Design review: a minibinder against an Activator of Hsp90 ATPase homologue

The starting design is a 68-residue minibinder with three helices: SIAEELRRLLEEAKAAFRRGDVREARRLLGEFYDALEASGVDVDGDPEVKRLYLRMFDLSIQLFFYHD

Its target is the Activator of Hsp90 ATPase homologue 1/2-like C-terminal domain-containing protein, or one domain of it: MNITVETTVAAPVGKVWRAYTTPEDIKQWNAASDDWHTTAATVDLREGGAFSSRMEAKDGSMGFDFAGTYTKVVENKRIEYAFGDRTAKVEFLEAPQGVTVRVSFVAETEYPVEQQQQGWQAILNNFKRHVESH

Backbone model:
């Protein structure tokens, strides 16, 4: 059960890549809804490097770390990473109108696939808005 | 045991989430992380705690994505 979500960003690939991988940018775009914000991020962008984003509910009820390890990094083209007991792949595909950012992963099995897809897609939509307005 | 408490919190949080009670799911997830921290247990050193942590991490991601 593979999920693939994508968006096309009207910007050069270098800008798209930097916005996806820079902590200060990640803190701005990494939310699916207004209920949450990412308050800290760290990135060691290399194979074997760790990343972490601190995600907090704005009402103060809880927070958690979305953390993992990069397993492949091909600059401006591809990122693979592990998080929890799963993996994800991010592709940066250049096209005439910009860059298609495509995220693929195996769906978690306890929760509806559509909800997982909608959540990941919402984050990508925020990413697009962030890059195109900055 | 800490594993029994974490298992109870996980099951209650999942039940709250499935019925749409997102506030209660967030509250229970907060309790889970607080209990784990207070216990001082090494998650990587206890297979049952690690399994429970991973399943709660999955739910945390769902809550992070979910609105409406």
């Amino acid at each position: 059960m593979n999920i693939t979500v994508e968006t096309t960003v009207a910007a050069p690939v270098g800008k798209v890549w930097r916005a996806y991988t820079t902590p200060e940018d990640i803190k701005q775009w990494n939310a699916a809804s207004d209920d949450w914000h990412t308050t800290a991020a760290t990135v060691d962008l290399r194979e074997g490097g760790a990343f972490s984003s601190r995600m907090e509910a704005k009402d103060g009820s809880m927070g958690f770390d979305f953390a993992g390890t990069y397993t492949k990094v091909v600059e401006n083209k591809r990122i693979e990473y592990a998080f929890g007991d799963r993996t994800a792949k991010v592709e940066f595909l250049e096209a005439p109108q910009g860059v298609t950012v495509r995220v693929s992963f195996v769906a978690e099995t306890e929760y509806p696939v559509e909800q997982q897809q909608q959540g990941w897609q919402a984050i990508l939509n925020n990413f697009k808005r962030h890059v195109e307005s900055h | 045991s800490i594993a029994e408490e974490l298992r109870r919190l996980l099951e209650e949080a999942k039940a709250a989430f499935r019925r749409g009670d997102v506030r209660e799911a967030r509250r229970l997830l907060g309790e889970f992380y607080d209990a784990l921290e207070a216990s001082g247990v090494d998650v990587d050193g206890d297979p049952e705690v690690k399994r429970l942590y991973l399943r709660m991490f999955d739910l945390s991601i769902q809550l992070f994505f979910y609105h409406d």

All structures and binding outcomes here are computer predictions, not measurements. Helix 3 makes most of the interface, setting binder F57, I61, F64 and F65 against a largely hydrophobic surface that includes target W36, F64, F66, F83 and W120. Nearby, binder R55 and D58 pair with target D85 and R86. Helix 2 lies against target D35, M62 and F64, while helix 1 reaches target E110 and Y111. Each variant is compared with the working design, the best one up to that point.

1. D58S replaces a helix 3 aspartate that forms a salt bridge with target R86, close to the like charges of target D85 and E108. Predicted affinity decreases sharply. The binder adopts a different pose, with the serine hydrogen bonding to target S33, D35 and W36. The salt bridge probably helps hold the original pose despite the surrounding acids.

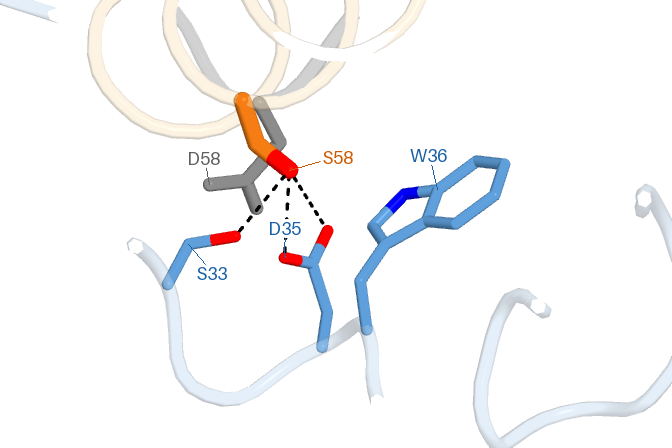
D58S with the old binder laid onto the new pose, showing the old side chain in gray, the new in orange and target S33, D35 and W36 in blue. Throughout, dashed lines are the polar contacts of just the one model drawn; the discussion ignores those that don't recur across predictions.

2. Y66M changes a residue in the binder's C-terminal loop, where tyrosine only grazes target S33 and Q115. The variant comes out ahead in the prediction and becomes the working design. Binder M66 makes a backbone hydrogen bond to target S33, and binder D68 gains one to target D35. A flexible side chain may let the tail settle closer than the ring allows.

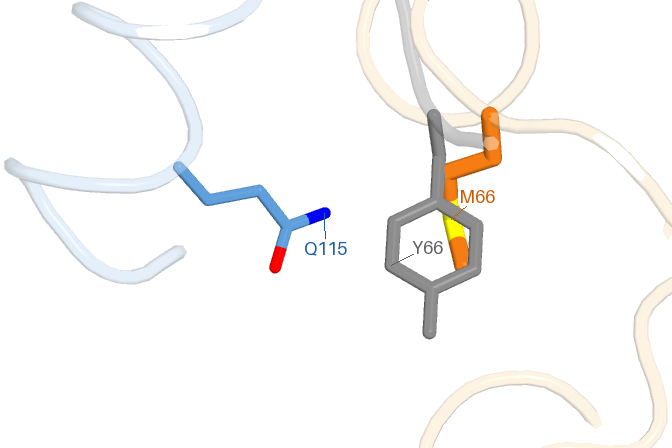
Y66M beside target Q115.

3. E5R reverses the charge of a helix 1 residue that has no lasting contact with the target. Predicted affinity is essentially unchanged, and the edit is not kept. The arginine finds no partner either, which likely explains the indifference, although binder F65 loses touch with target Q116.

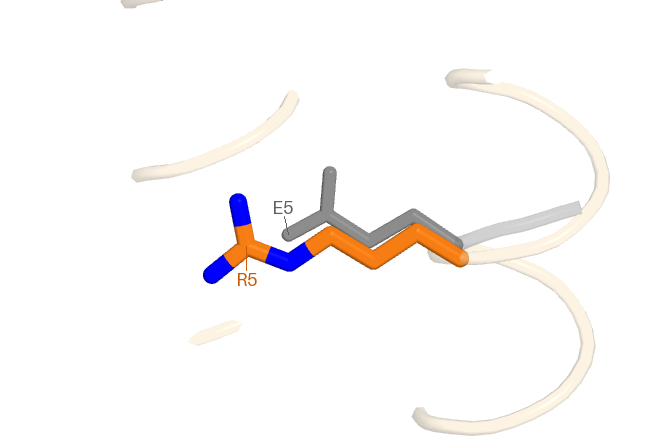
E5R, with no target residue near enough to be drawn.

4. F57Y adds a hydroxyl to the helix 3 ring that sits among target F64, F66, F83 and G84. This variant falls far behind in the prediction. The tyrosine keeps those neighbours and hydrogen bonds to the backbone of target A67, while binder F65 loses target Q116. The contacts do not explain so large a drop, though burying a hydroxyl among aromatic rings may cost more than the new bond repays.

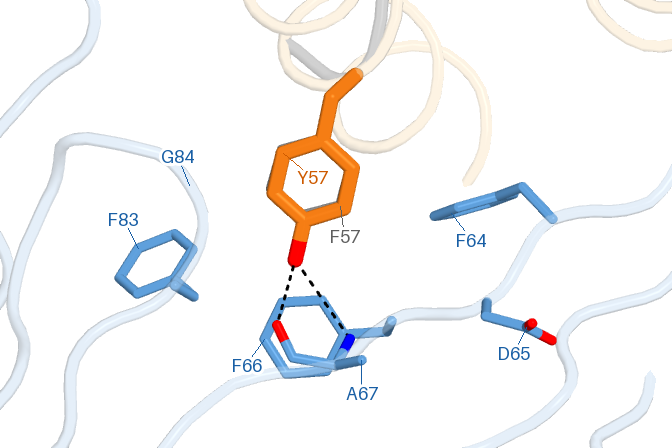
F57Y among target F64, D65, F66, A67, F83 and G84.

5. F64Y alters the helix 3 phenylalanine surrounded by target N30, A31, W36, M55, F64 and I123. Predicted affinity decreases. The tyrosine retains most of that packing and hydrogen bonds to the backbone of target N30 and A31, but binder I61 parts from target F64 and binder F65 from target Q116. Making room for the hydroxyl may disturb the seating of the helix.

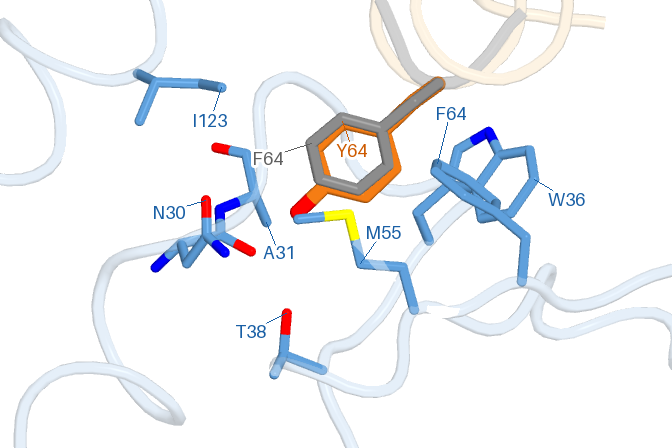
F64Y with target N30, A31, W36, T38, M55, F64 and I123.

6. L63Y puts an aromatic ring on helix 3, at a leucine that makes a backbone hydrogen bond to target W36. The result is a large decrease in predicted affinity. The bond disappears, the tyrosine merely brushes target W36, and binder F64 loses contact with target N30. The ring is probably too bulky for the backbone to approach as before.

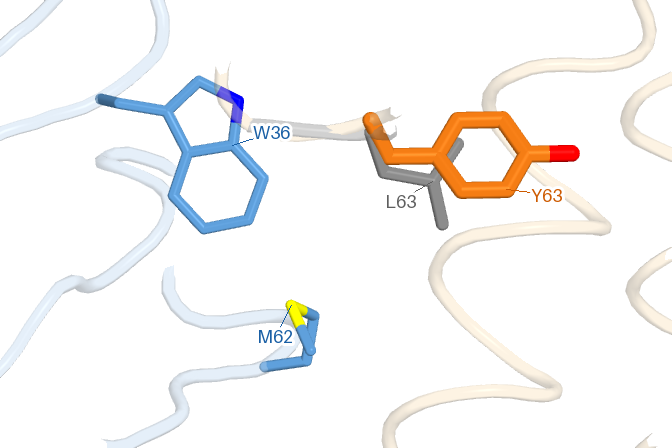
L63Y near target W36 and M62.

7. R26T shortens the helix 2 residue that forms a salt bridge with target D35 and leans on target M62. It comes out behind in the prediction. Threonine still touches target M62, but the bridge is gone, as are the backbone bonds from binder L63 to target W36 and binder M66 to target S33. Although binder H67 gains target A122, the losses suggest that the arginine steadies this edge of the interface.

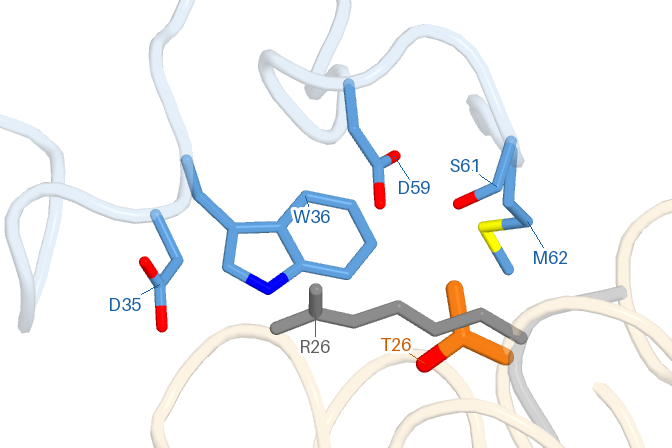
R26T with target D35, W36, D59, S61 and M62.

8. D58I swaps in a hydrophobic side chain for the aspartate that pairs with target R86 and rests against target E108. Predicted affinity decreases. Isoleucine lies against target R86, E108 and Y111, binder R55 gains salt bridges to target E108 and E110, and binder F64 loses target N30. The new interactions may partly offset the missing acid, which would explain a smaller setback than with serine.

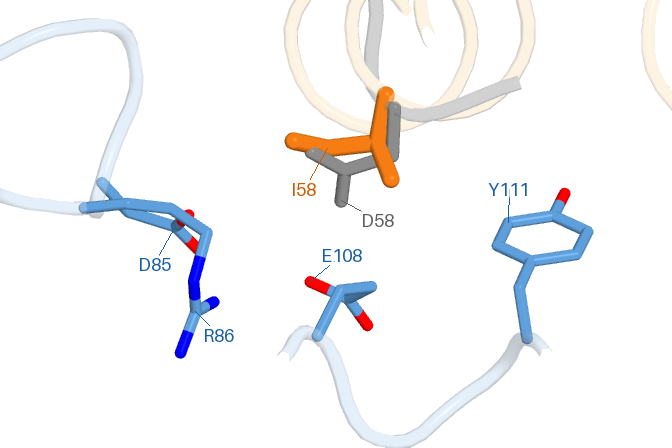
D58I beside target D85, R86, E108 and Y111.

9. L63W places tryptophan at the leucine whose backbone bonds to target W36. The prediction puts this variant far behind the working design. The new ring contacts target W36, but the hydrogen bond is lost, and binder F64 again leaves target N30 while binder L54 leaves target D85. As with tyrosine, added bulk seems to unsettle helix 3.

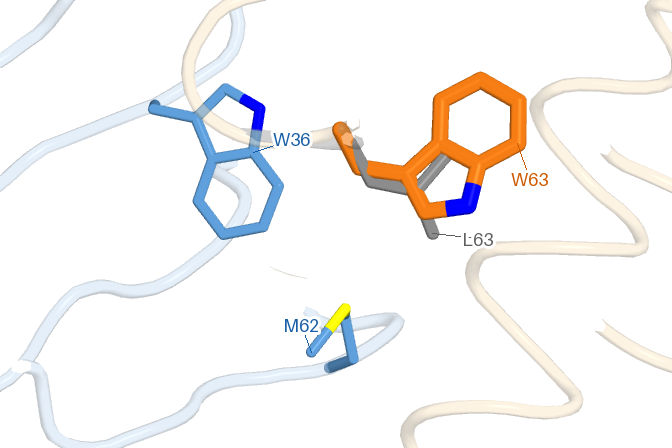
L63W near target W36 and M62.

10. L63N gives the same position, with its backbone bond to target W36, a polar side chain close to leucine in size. Predicted affinity holds level, so leucine stays. The bond survives, and binder R26 and M66 pick up contacts with target W36 and Q115 respectively. Taken with the aromatic variants, this suggests that size matters more here than hydrophobicity.

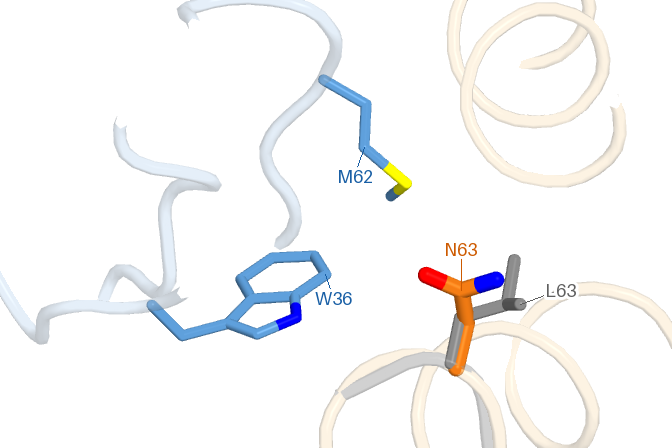
L63N near target W36 and M62.

11. D58R reverses the charge that faces target R86 and sits near target D85 and E108. Predicted affinity decreases steeply. The binder moves to another pose, in which the arginine touches target S33 and pairs with neither acid. A long, positive side chain presumably both forfeits the salt bridge and repels target R86.

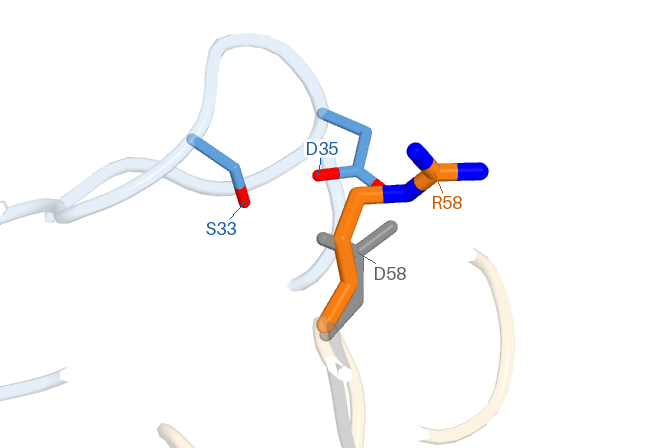
D58R with the old binder laid onto the new pose, beside target S33 and D35.

12. G30Q adds a side chain to helix 2 where glycine makes only faint contact with target S61 and M62. Predicted affinity increases, and the edit joins Y66M in the working design. Glutamine lies along target M62 and hydrogen bonds to the backbone of target G63. Filling this space, perhaps with a steadier helix once glycine is gone, appears to outweigh the contacts lost between binder I61 and target F64 and between binder F65 and target I123.

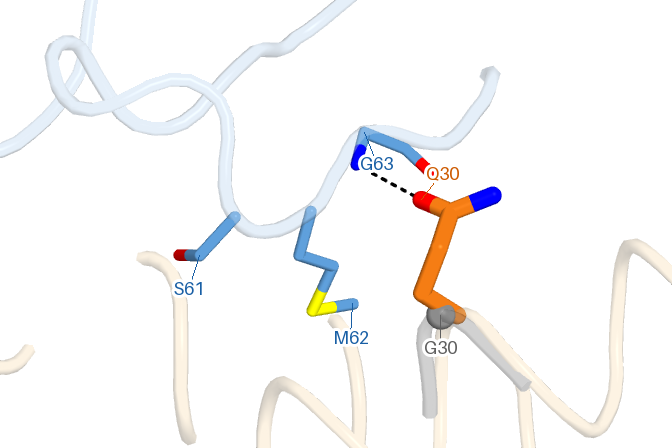
G30Q facing target S61, M62 and G63.

13. L29A trims the adjacent helix 2 leucine, which rests on target M62. This variant comes out ahead in the prediction and is carried forward. Alanine still reaches target M62, binder L63 now touches it too, and binder I61 regains target F64. The smaller side chain may let helices 2 and 3 close more snugly around the methionine.

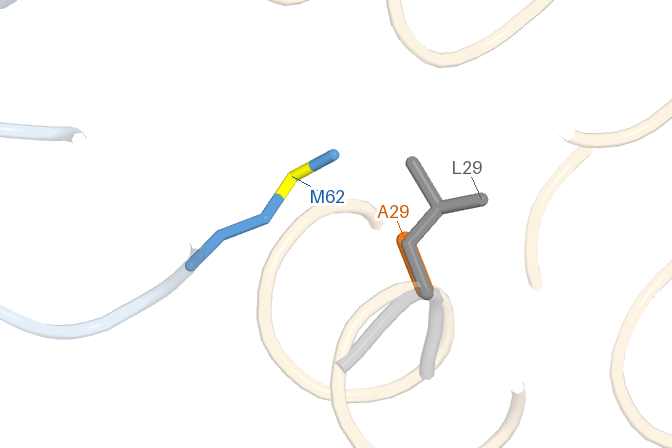
L29A beside target M62.

14. H67Q changes a residue in the binder's tail that, in the working design, touches target D35. There is no appreciable change in predicted affinity, and histidine is retained. Glutamine contacts target S33 as well as D35, and binder R26 gains target W36. Either polar side chain seems adequate at this rim.

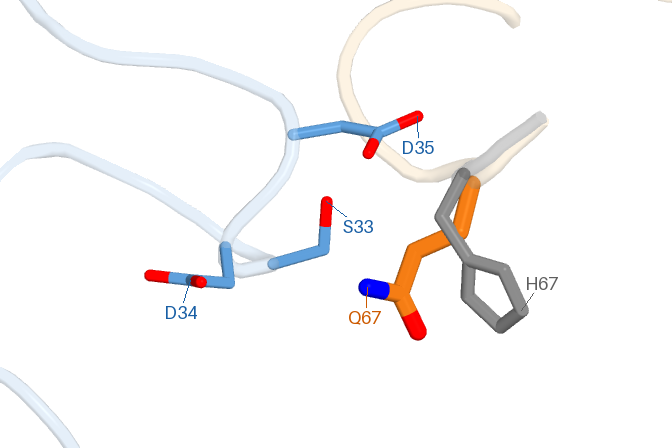
H67Q alongside target S33, D34 and D35.

15. D58T substitutes a small, branched, neutral residue for the aspartate that bridges to target R86 and touches target E108. The variant comes out far behind in the prediction. No reliable pose emerges, so its contacts cannot be described. Loss of the charge pair is the likely cause, as with the other neutral replacements.

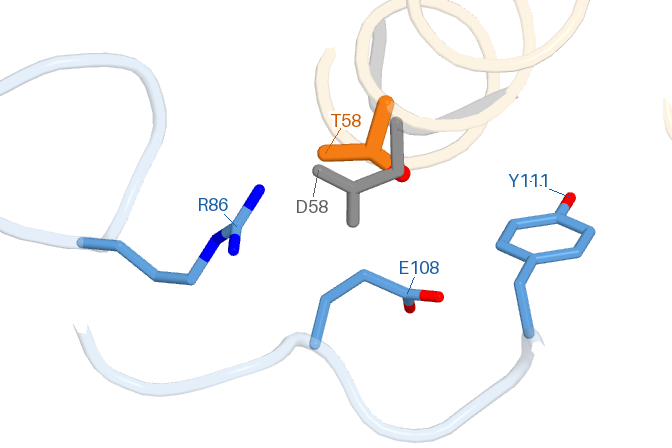
D58T laid onto the earlier design's pose, with target R86, E108 and Y111.

16. D58E lengthens the acid paired with target R86 by one methylene group. Predicted affinity stays about the same, and aspartate remains. Glutamate keeps the salt bridge and the contact with target E108, though binder L54 loses target D85 and binder I61 loses target F64. It is the only tolerated replacement here, which points to negative charge as the requirement.

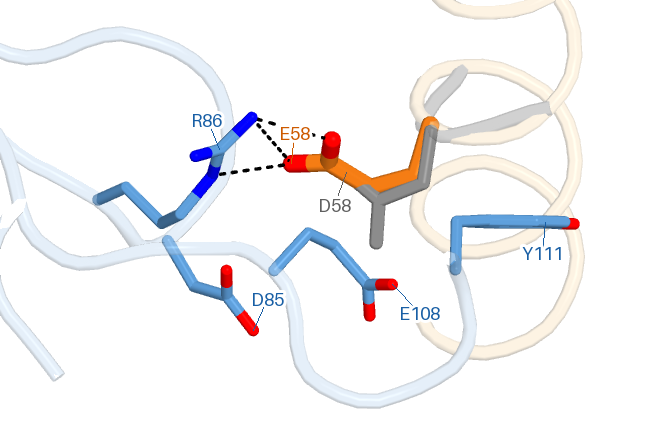
D58E beside target D85, R86, E108 and Y111.

17. Y33I removes a helix 2 ring that lies against target F64. The variant finishes level with the working design in the prediction and is not adopted. Isoleucine only skims target M62, G63 and F64, and binder F57 also loses target F64. The tyrosine's contact therefore appears to contribute little.

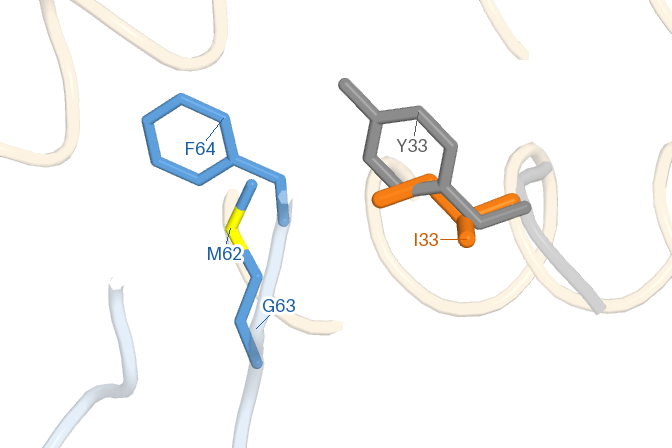
Y33I near target M62, G63 and F64.

The best design overall carries Y66M+G30Q+L29A and comes out far ahead of the start in the prediction, with a confidently modelled interface. Its sequence is: SIAEELRRLLEEAKAAFRRGDVREARRLAQEFYDALEASGVDVDGDPEVKRLYLRMFDLSIQLFFMHD

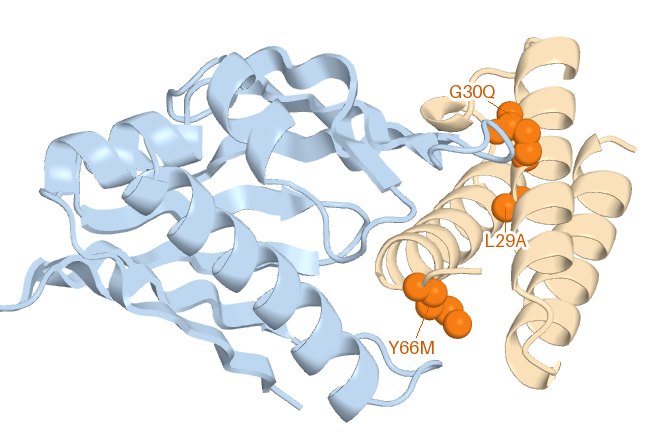
The final complex, with the target in pale blue, the binder in pale orange and the side chains of Y66M+G30Q+L29A as orange spheres.

Against this target, the predictions favor a helix that presents a hydrophobic face to the aromatic surface. Binder F57 belongs against target F64, F66 and F83, and binder F64 among target W36, M55 and I123. Phenylalanine is preferred to tyrosine at both, even though the hydroxyl finds hydrogen bonds. Binder I61 and F65 extend this face but are untested. Charge pairs flank it: the predictions favor aspartate or glutamate at binder position 58 for target R86, and arginine over threonine at position 26 for target D35.

Around target M62, the favored arrangement is a small alanine at binder position 29 and a glutamine at 30 that reaches the backbone of target G63. Binder position 63 does best with a moderate side chain, leucine or asparagine, that preserves the backbone bond to target W36. Methionine is preferred to tyrosine at binder position 66, where the tail makes backbone bonds to target S33, D35 and W36. Binder positions 5, 33 and 67 each tolerate the one replacement tried. The changes to avoid, on these predictions, are removing the acid at binder position 58, placing large aromatics at 63, adding hydroxyls to the rings at 57 and 64, and giving up the salt bridge at 26.